# Designing a minibinder against an Algoriphagus DUF1801 protein

The target is a DUF1801 domain-containing protein from Algoriphagus.

Target sequence: MQFNSDVTDFLDSLNHPMREEIDYLRNLFLQSGLGLSENIKWNGPNFMHEGLDRFTMKIHPSTKIQLILHRGAKVLNHPKNRLVEDPTKLMSWKSNDRAVLTFNNKAEIIAQSPELIRICSDWIKASNEHVSR

Starting binder: QDEDDENEYEDLEAAGEVFRYRRNPTADDVRFFLEHWADDEDASEEWRRVFAFFRRRLRRLEAQ

Folding the sequences together gives this model.
Amino acid sequence: MQFNSDVTDFLDSLNHPMREEIDYLRNLFLQSGLGLSENIKWNGPNFMHEGLDRFTMKIHPSTKIQLILHRGAKVLNHPKNRLVEDPTKLMSWKSNDRAVLTFNNKAEIIAQSPELIRICSDWIKASNEHVSR
Amino acid sequence: QDEDDENEYEDLEAAGEVFRYRRNPTADDVRFFLEHWADDEDASEEWRRVFAFFRRRLRRLEAQ
């Protein structure tokens, strides 16, 4: 998958000190085989599966990257349990269908990449199952 | 009141960038932004004004 030029242009305009981390995550997602596409929402990089928002990067303040896992801004049903298992405790949960992963540098992203992709794969599957209910 | 908010929106360039993908965000869109961005204790004065703007907008959206 190629980077979306709208996202690249947005990031170029920011001169973000963690640009390498952001691009690493973008490439990780777009090359994951999960069927993700990217755009800009909420003043940050956003990733969709089949047109549905799933992962949003909060890149302000510029000292860390936070990845928000969600089911879009509008939620119709409340899951009884957290959407995915988090045995390594990487996620900070705000609700059963909303959680945050925080990365302070590129080394953390690289080290956590396999588990991150598993989490995101499970998140997409669980999110689609709850929407269809 | 809505006219005052639109003038403030134009005066706050960062506020215009938050929802550039949708000029008329829903209450859900605005609430999602505030929930994840507005808890930043180190936010600049400009960003604090952006959060205040969207809090006022959310109140009006929810009153509809």
């Amino acid at each position: 998958m190629q980077f979306n030029s709208d996202v690249t242009d947005f990031l170029d305009s920011l001169n973000h000190p963690m640009r390498e981390e952001i691009d690493y995550l973008r490439n990780l997602f777009l090359q994951s085989g999960l069927g993700l596409s990217e755009n800009i929402k909420w003043n940050g990089p956003n990733f969709m599966h089949e047109g549905l928002d799933r992962f949003t990067m909060k890149i302000h303040p510029s000292t860390k990257i936070q990845l928000i896992l969600h089911r879009g801004a509008k939620v119709l049903n409340h899951p009884k349990n957290r959407l995915v298992e988090d045995p390594t405790k990487l996620m900070s949960w705000k609700s059963n269908d909303r959680a945050v992963l925080t990365f302070n540098n590129k080394a953390e992203i690289i080290a956590q990449s396999p588990e991150l992709i598993r989490i995101c794969s499970d998140w997409i599957k669980a999110s689609n199952e709850h929407v269809s209910r | 009141q809505d006219e005052d908010d639109e003038n403030e929106y134009e005066d706050l360039e960062a506020a215009g960038e938050v929802f550039r993908y949708r000029r008329n965000p829903t209450a859900d869109d605005v609430r999602f932004f505030l929930e994840h961005w507005a808890d930043d204790e180190d936010a600049s004065e400009e960003w604090r004004r952006v959060f205040a703007f969207f809090r006022r907008r959310l109140r009006r959206l929810e009153a509809q």

All structures and binding effects here are computed rather than measured, so they may be mistaken.

## 1. Glu17Gln

Swapping Glu17 for Gln in the binder's second strand is predicted to leave binding about the same. Glu17 only grazes target Asn43 and Gln17 has no lasting contact, so the charge seems to matter little. The starting design remains the running best.

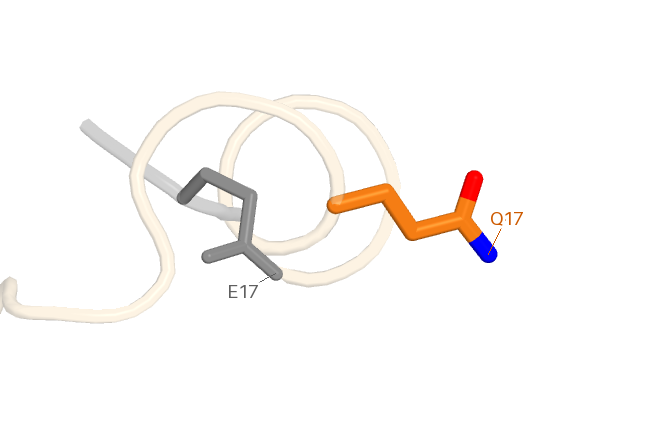
Glu17Gln, with the old binder overlaid on the new pose, the old side chain gray and the new one orange; target residues, blue in other close-ups, are too distant to appear. Only one of the repeated predictions is pictured each time, with dashes for its possible hydrogen bonds; the text goes by what most predictions agree on, which may be fewer bonds.

## 2. Glu35Asp

Glu35Asp, in the first helix, makes little difference to predicted binding. The shorter acid keeps the salt bridge to target Arg98 and adds a backbone hydrogen bond to target Lys94. Either length appears acceptable, and Glu35 stays.

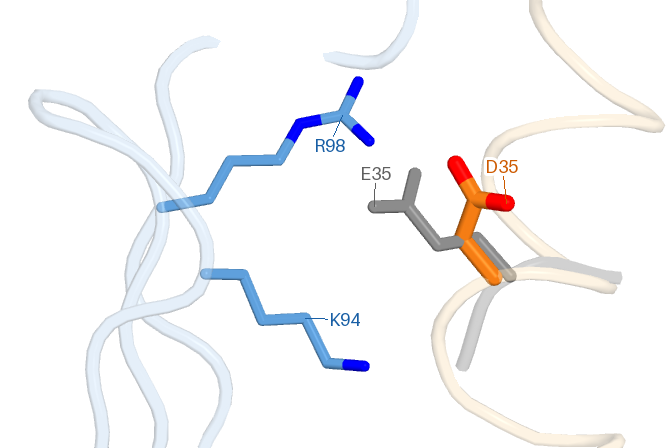
Glu35Asp beside target Lys94 and Arg98.

## 3. Phe33Val

Phe33Val, also in the first helix, is predicted to weaken binding. Phe33 rests against target Trp42, whereas the valine variant cannot be placed reliably on the target. Valine probably lacks the reach to replace the ring, and it is less comfortable in a helix. Phe33 stays.

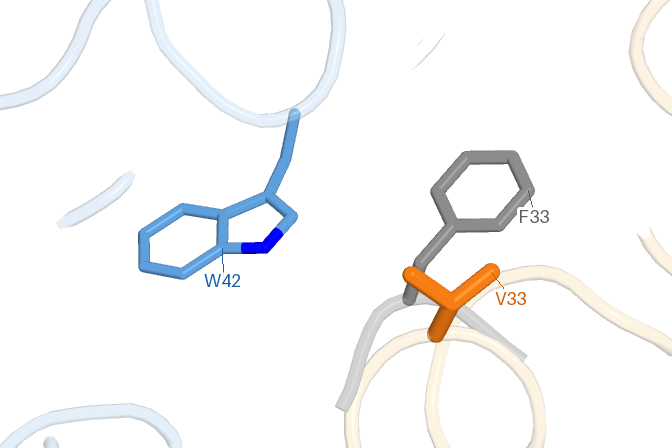
Phe33Val beside target Trp42.

## 4. Glu17Gln and Val18Arg

Together, Glu17Gln and Val18Arg in the second strand are predicted to strengthen binding. Gln17 now lies against target Leu14. Position 18 gives up its packing and backbone hydrogen bond with target Trp42, and the arginine only brushes target Phe10, Ser13, Leu14 and Asn43.

The neighbors rearrange too: binder Phe19 moves from target Trp42 to Asn43, while binder Arg20 gains a salt bridge with target Asp6 and packing against Ile40. Since Glu17Gln alone is neutral, the benefit likely comes from Arg18 or the combination. Both swaps enter the running best.

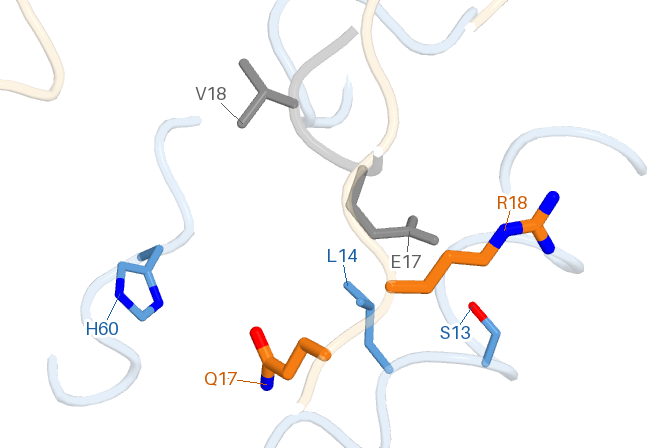
Val18Arg and Glu17Gln, with the old binder overlaid on the new pose, near target Ser13, Leu14 and His60.

## 5. Leu12Ile and Ser44Asp

Pairing Leu12Ile in the first strand with Ser44Asp in a loop is predicted to strengthen binding. Neither position holds a steady target contact before or after, so direct contacts don't explain the gain. Elsewhere, binder Tyr9 meets target Lys41 and binder Trp37 meets target Thr56, while binder His36 loses its hydrogen bond to target Arg98. Both swaps are carried forward.

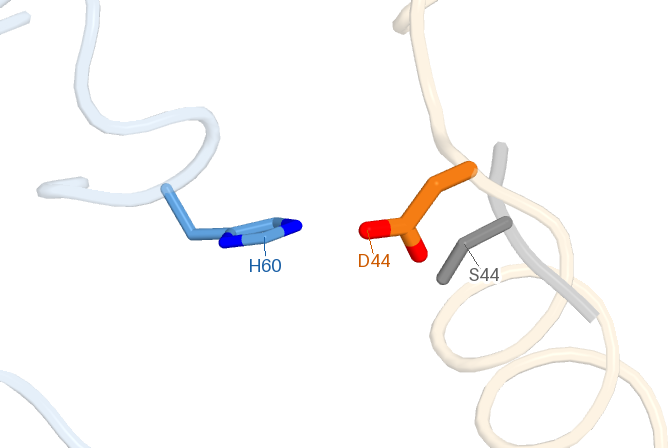
Ser44Asp near target His60.

## 6. Gln1Thr and Phe19His

This variant combines Gln1Thr at the N-terminus with Phe19His in the second strand, and is predicted to weaken binding sharply. Position 1 stays off the target. His19 keeps the packing against target Asn43 and adds a hydrogen bond, but binder Tyr21 shifts its packing from target Trp42 to Asn43, and the recent contacts with target Lys41 and Thr56 disappear. A more polar ring may unsettle the strand's fit, though neither swap is tested alone. Both are dropped.

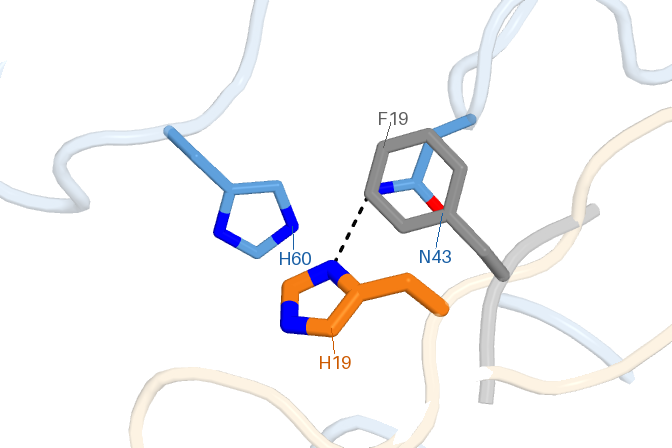
Phe19His with target Asn43 and His60.

## 7. Asp28Glu and Trp37Phe

In the first helix, Asp28Glu plus Trp37Phe is predicted to weaken binding. Asp28 leans on target Lys74, which Glu28 merely skims. Phe37 keeps tryptophan's contacts with target Trp42, Lys58 and Ile68 but misses Thr56, and binder His36 loses its backbone hydrogen bond to target Lys58. The smaller ring may fill the site less well, although either swap could be responsible. Neither is kept.

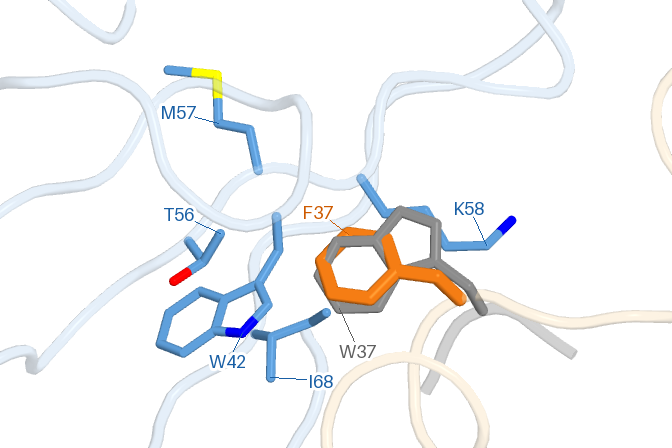
Trp37Phe among target Trp42, Thr56, Met57, Lys58 and Ile68.

## 8. Tyr9Phe and Phe32Ile

With Tyr9Phe in the first strand and Phe32Ile in the first helix, binding is predicted to weaken greatly. Beforehand, Tyr9 touches target Lys41, and Phe32 spans target Trp42, His70, Ala73 and Arg98. Afterward, no dependable bound arrangement emerges. Losing the broad ring at position 32 is a plausible cause, but the tyrosine hydroxyl goes at the same time. The running best stands.

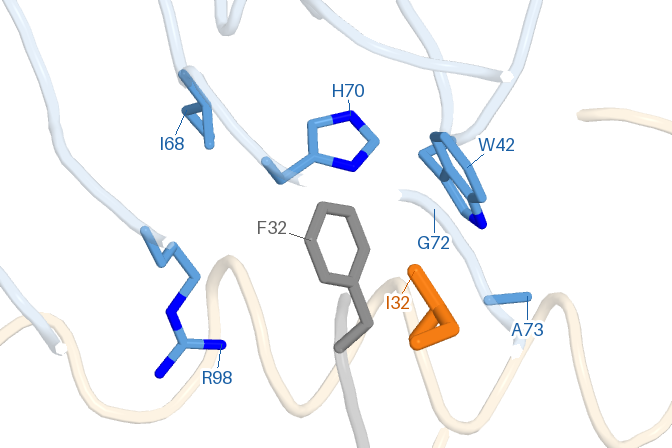
Phe32Ile with surrounding target residues, including Trp42, His70, Ala73 and Arg98.

## 9. Arg22Met

Arg22Met, in the second strand, is predicted to weaken binding. It removes a positive charge near target Lys41, and methionine settles against that lysine and target Trp42, which looks attractive locally. However, binder Arg20 loses its salt bridge to target Asp6, and binder Tyr9 and Trp37 lose target Lys41 and Thr56, respectively. Those losses may outweigh the relief from repulsion. Arg22 stays.

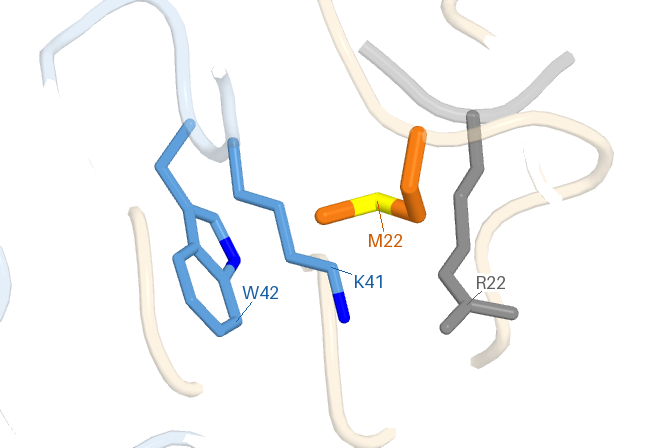
Arg22Met beside target Lys41 and Trp42.

## 10. Gln1Asn and Trp37Gln

Combining N-terminal Gln1Asn with Trp37Gln in the first helix is predicted to weaken binding. Position 1 again has no lasting contact. Gln37 hydrogen bonds to the backbone of target Met57 and still touches Lys58, but gives up target Trp42, Thr56 and Ile68. A polar link probably cannot repay the loss of so much ring surface. The variant is set aside.

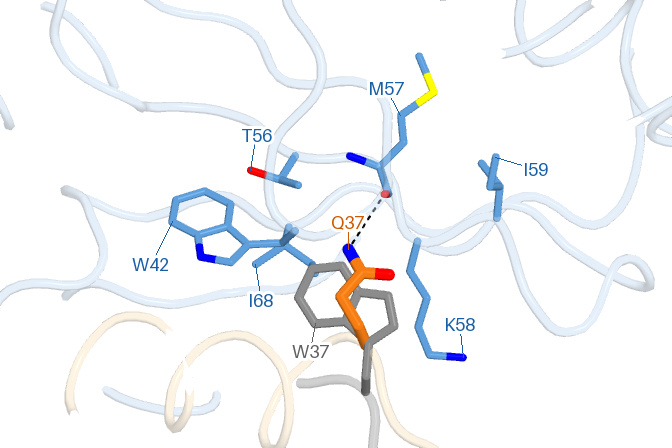
Trp37Gln with nearby target residues, including Trp42, Met57, Lys58 and Ile68.

## 11. Phe32Ile and Phe33Trp

The adjacent first-helix swaps Phe32Ile and Phe33Trp are predicted to weaken binding severely. Both phenylalanines press against target Trp42, and without them the binder's placement becomes uncertain. Shrinking one side chain while enlarging its neighbor may spoil the fit. Phe32Ile is shared with variant 8, which casts suspicion on it without isolating it. Both phenylalanines stay.

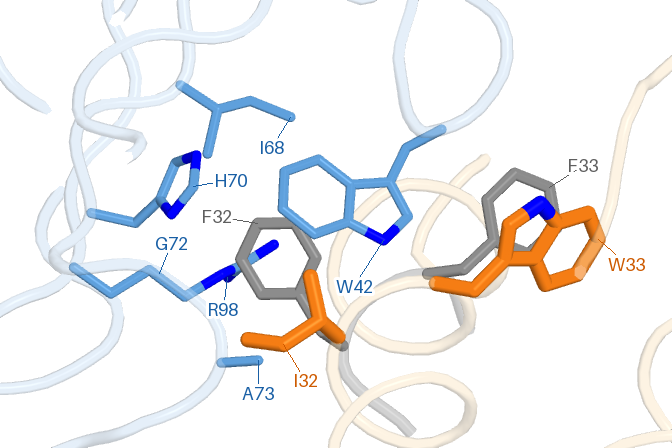
Phe32Ile and Phe33Trp near target residues including Trp42, Ile68, His70 and Arg98.

## 12. Asp2Glu

Predicted binding is essentially unchanged by Asp2Glu in the N-terminal loop. Neither acid engages the target steadily, so an extra methylene presumably has little to offer. Asp2 stays.

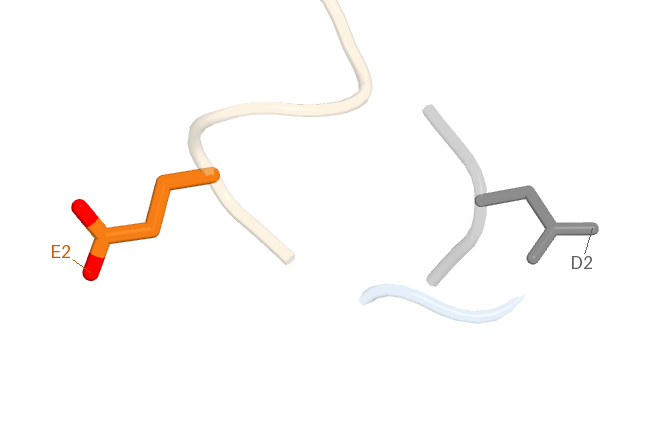
Asp2Glu, with the old binder overlaid on the new pose and no target residue near enough to draw.

## 13. Glu46Phe

Glu46Phe, in the second helix, is predicted to strengthen binding greatly. Glu46 has no stable partner on the target, whereas Phe46 lies against target His60, whose flat ring can suit an aromatic neighbor.

The pose also shifts. Binder Tyr9 leaves target Lys41 to pack against Ile40 and hydrogen bond to its backbone, and binder Phe19 regains target Trp42. Binder Arg20 loses its salt bridge to target Asp6, and binder His36 leaves target Lys94. The gain likely reflects both the new ring contact and this reseating. The variant becomes the running best.

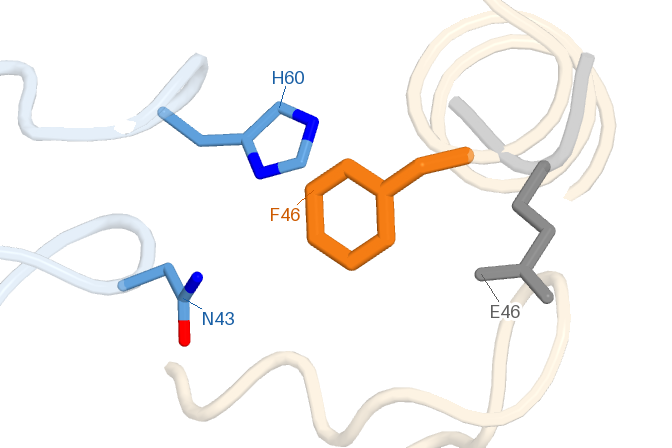
Glu46Phe beside target Asn43 and His60.

## 14. His36Asp and Trp37Tyr

Making His36Asp and Trp37Tyr together in the first helix is predicted to weaken binding. His36 packs against and hydrogen bonds to target Arg98. Asp36 forms salt bridges with target Lys94 and Arg98, plus a backbone hydrogen bond to Lys58. Tyr37, however, loses target Thr56, as Phe37 and Gln37 do. The added charge pairing may fail to offset a smaller ring, though the two effects cannot be separated. Neither swap is kept.

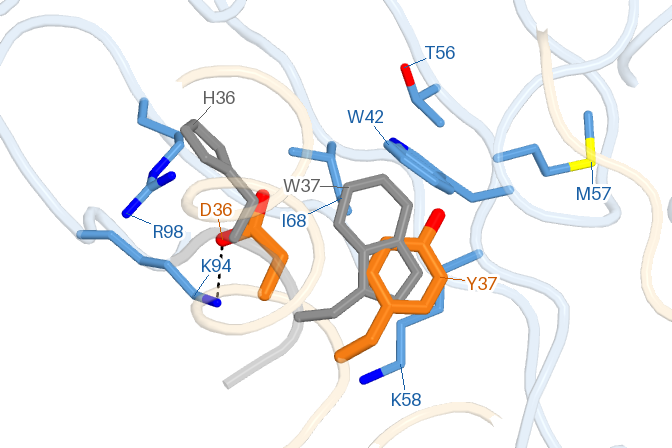
Trp37Tyr and His36Asp with target residues including Trp42, Thr56, Lys58, Lys94 and Arg98.

## 15. Asp44Asn and Phe46Asn

Asp44Asn in the loop and Phe46Asn in the second helix are predicted to weaken binding by a wide margin. In the running best, Asp44 hydrogen bonds to target His60 while Phe46 packs against it, and neither asparagine holds a contact. The pose shifts, undoing the binder's Tyr9 and Phe19 gains from variant 13. This supports a role for the ring at position 46, though losing the acid may also matter. Both swaps are rejected.

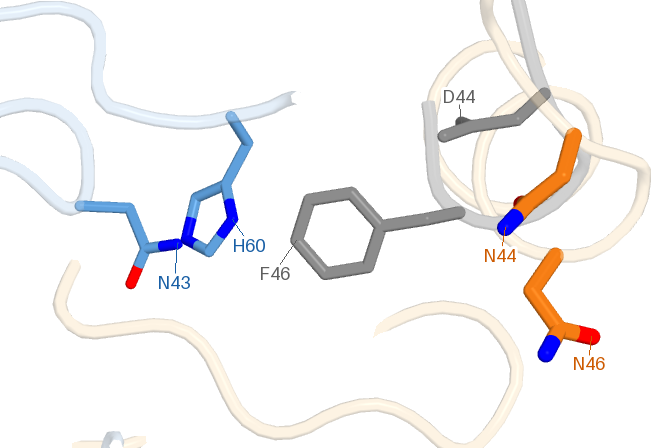
Phe46Asn and Asp44Asn near target Asn43 and His60.

## 16. Tyr9Ala and Glu35Asn

Tyr9Ala in the first strand, with Glu35Asn in the first helix, is predicted to leave binding roughly level. Ala9 loses the packing against target Asp6 and Ile40, along with the hydrogen bond to the latter's backbone. Asn35 trades the salt bridge with target Arg98 for a glancing touch. The contacts don't explain why this costs so little. The running best is unchanged.

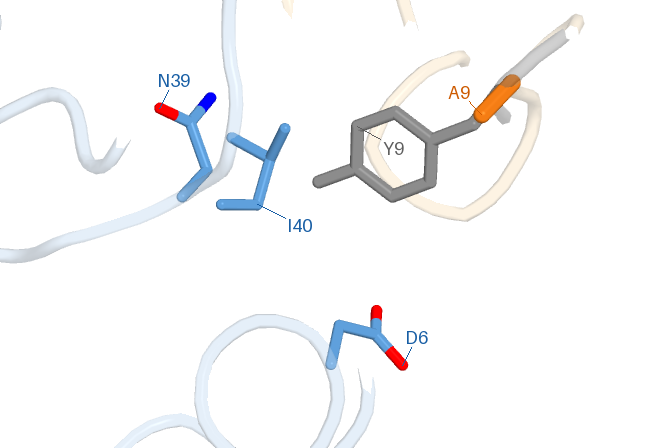
Tyr9Ala beside target Asp6, Asn39 and Ile40.

## The resulting design

The overall best is variant 13, which carries Leu12Ile, Glu17Gln, Val18Arg, Ser44Asp and Glu46Phe. It is predicted to bind far more strongly than the start, with a confidently modelled interface.

Final binder: QDEDDENEYEDIEAAGQRFRYRRNPTADDVRFFLEHWADDEDADEFWRRVFAFFRRRLRRLEAQ

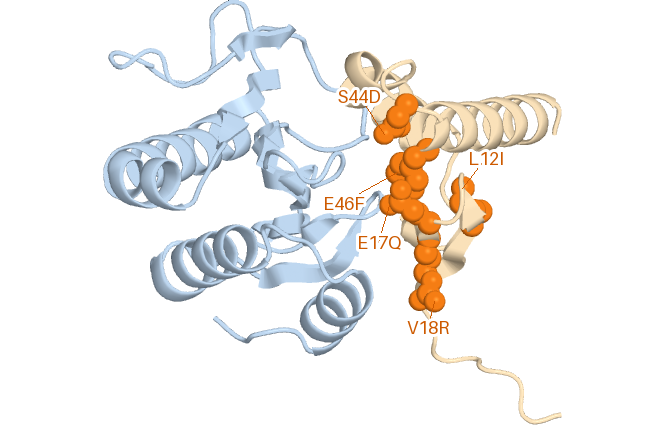
The whole final complex, with the target pale blue, the binder pale orange and side chains that differ from the start as orange spheres.

## What this target wants

The predictions favor aromatic side chains around target Trp42, supplied by binder Phe19, Tyr21, Phe33, Trp37 and Phe54, with binder Phe32 covering target His70, Gly72 and Ala73. They also favor a ring at binder position 46, where phenylalanine joins binder Asp44 and Trp47 around target His60. Single swaps directly support Phe33 and Phe46, while the case for Phe19, Phe32 and Trp37 rests on paired swaps.

Binder Glu35, Asp39 and Asp40 pair with target Arg98, Lys94 and Lys58, respectively. Acids suit these basic residues, although position 35 looks tolerant of change, as does position 9.

The predictions argue against shrinking the binder's rings at 19, 32, 33, 37 and 46 or making them more polar, even when the variant gains a hydrogen bond or salt bridge. They also favor binder Arg22 over methionine despite the nearby target Lys41, so avoid removing an apparent charge conflict without checking the rest of the interface.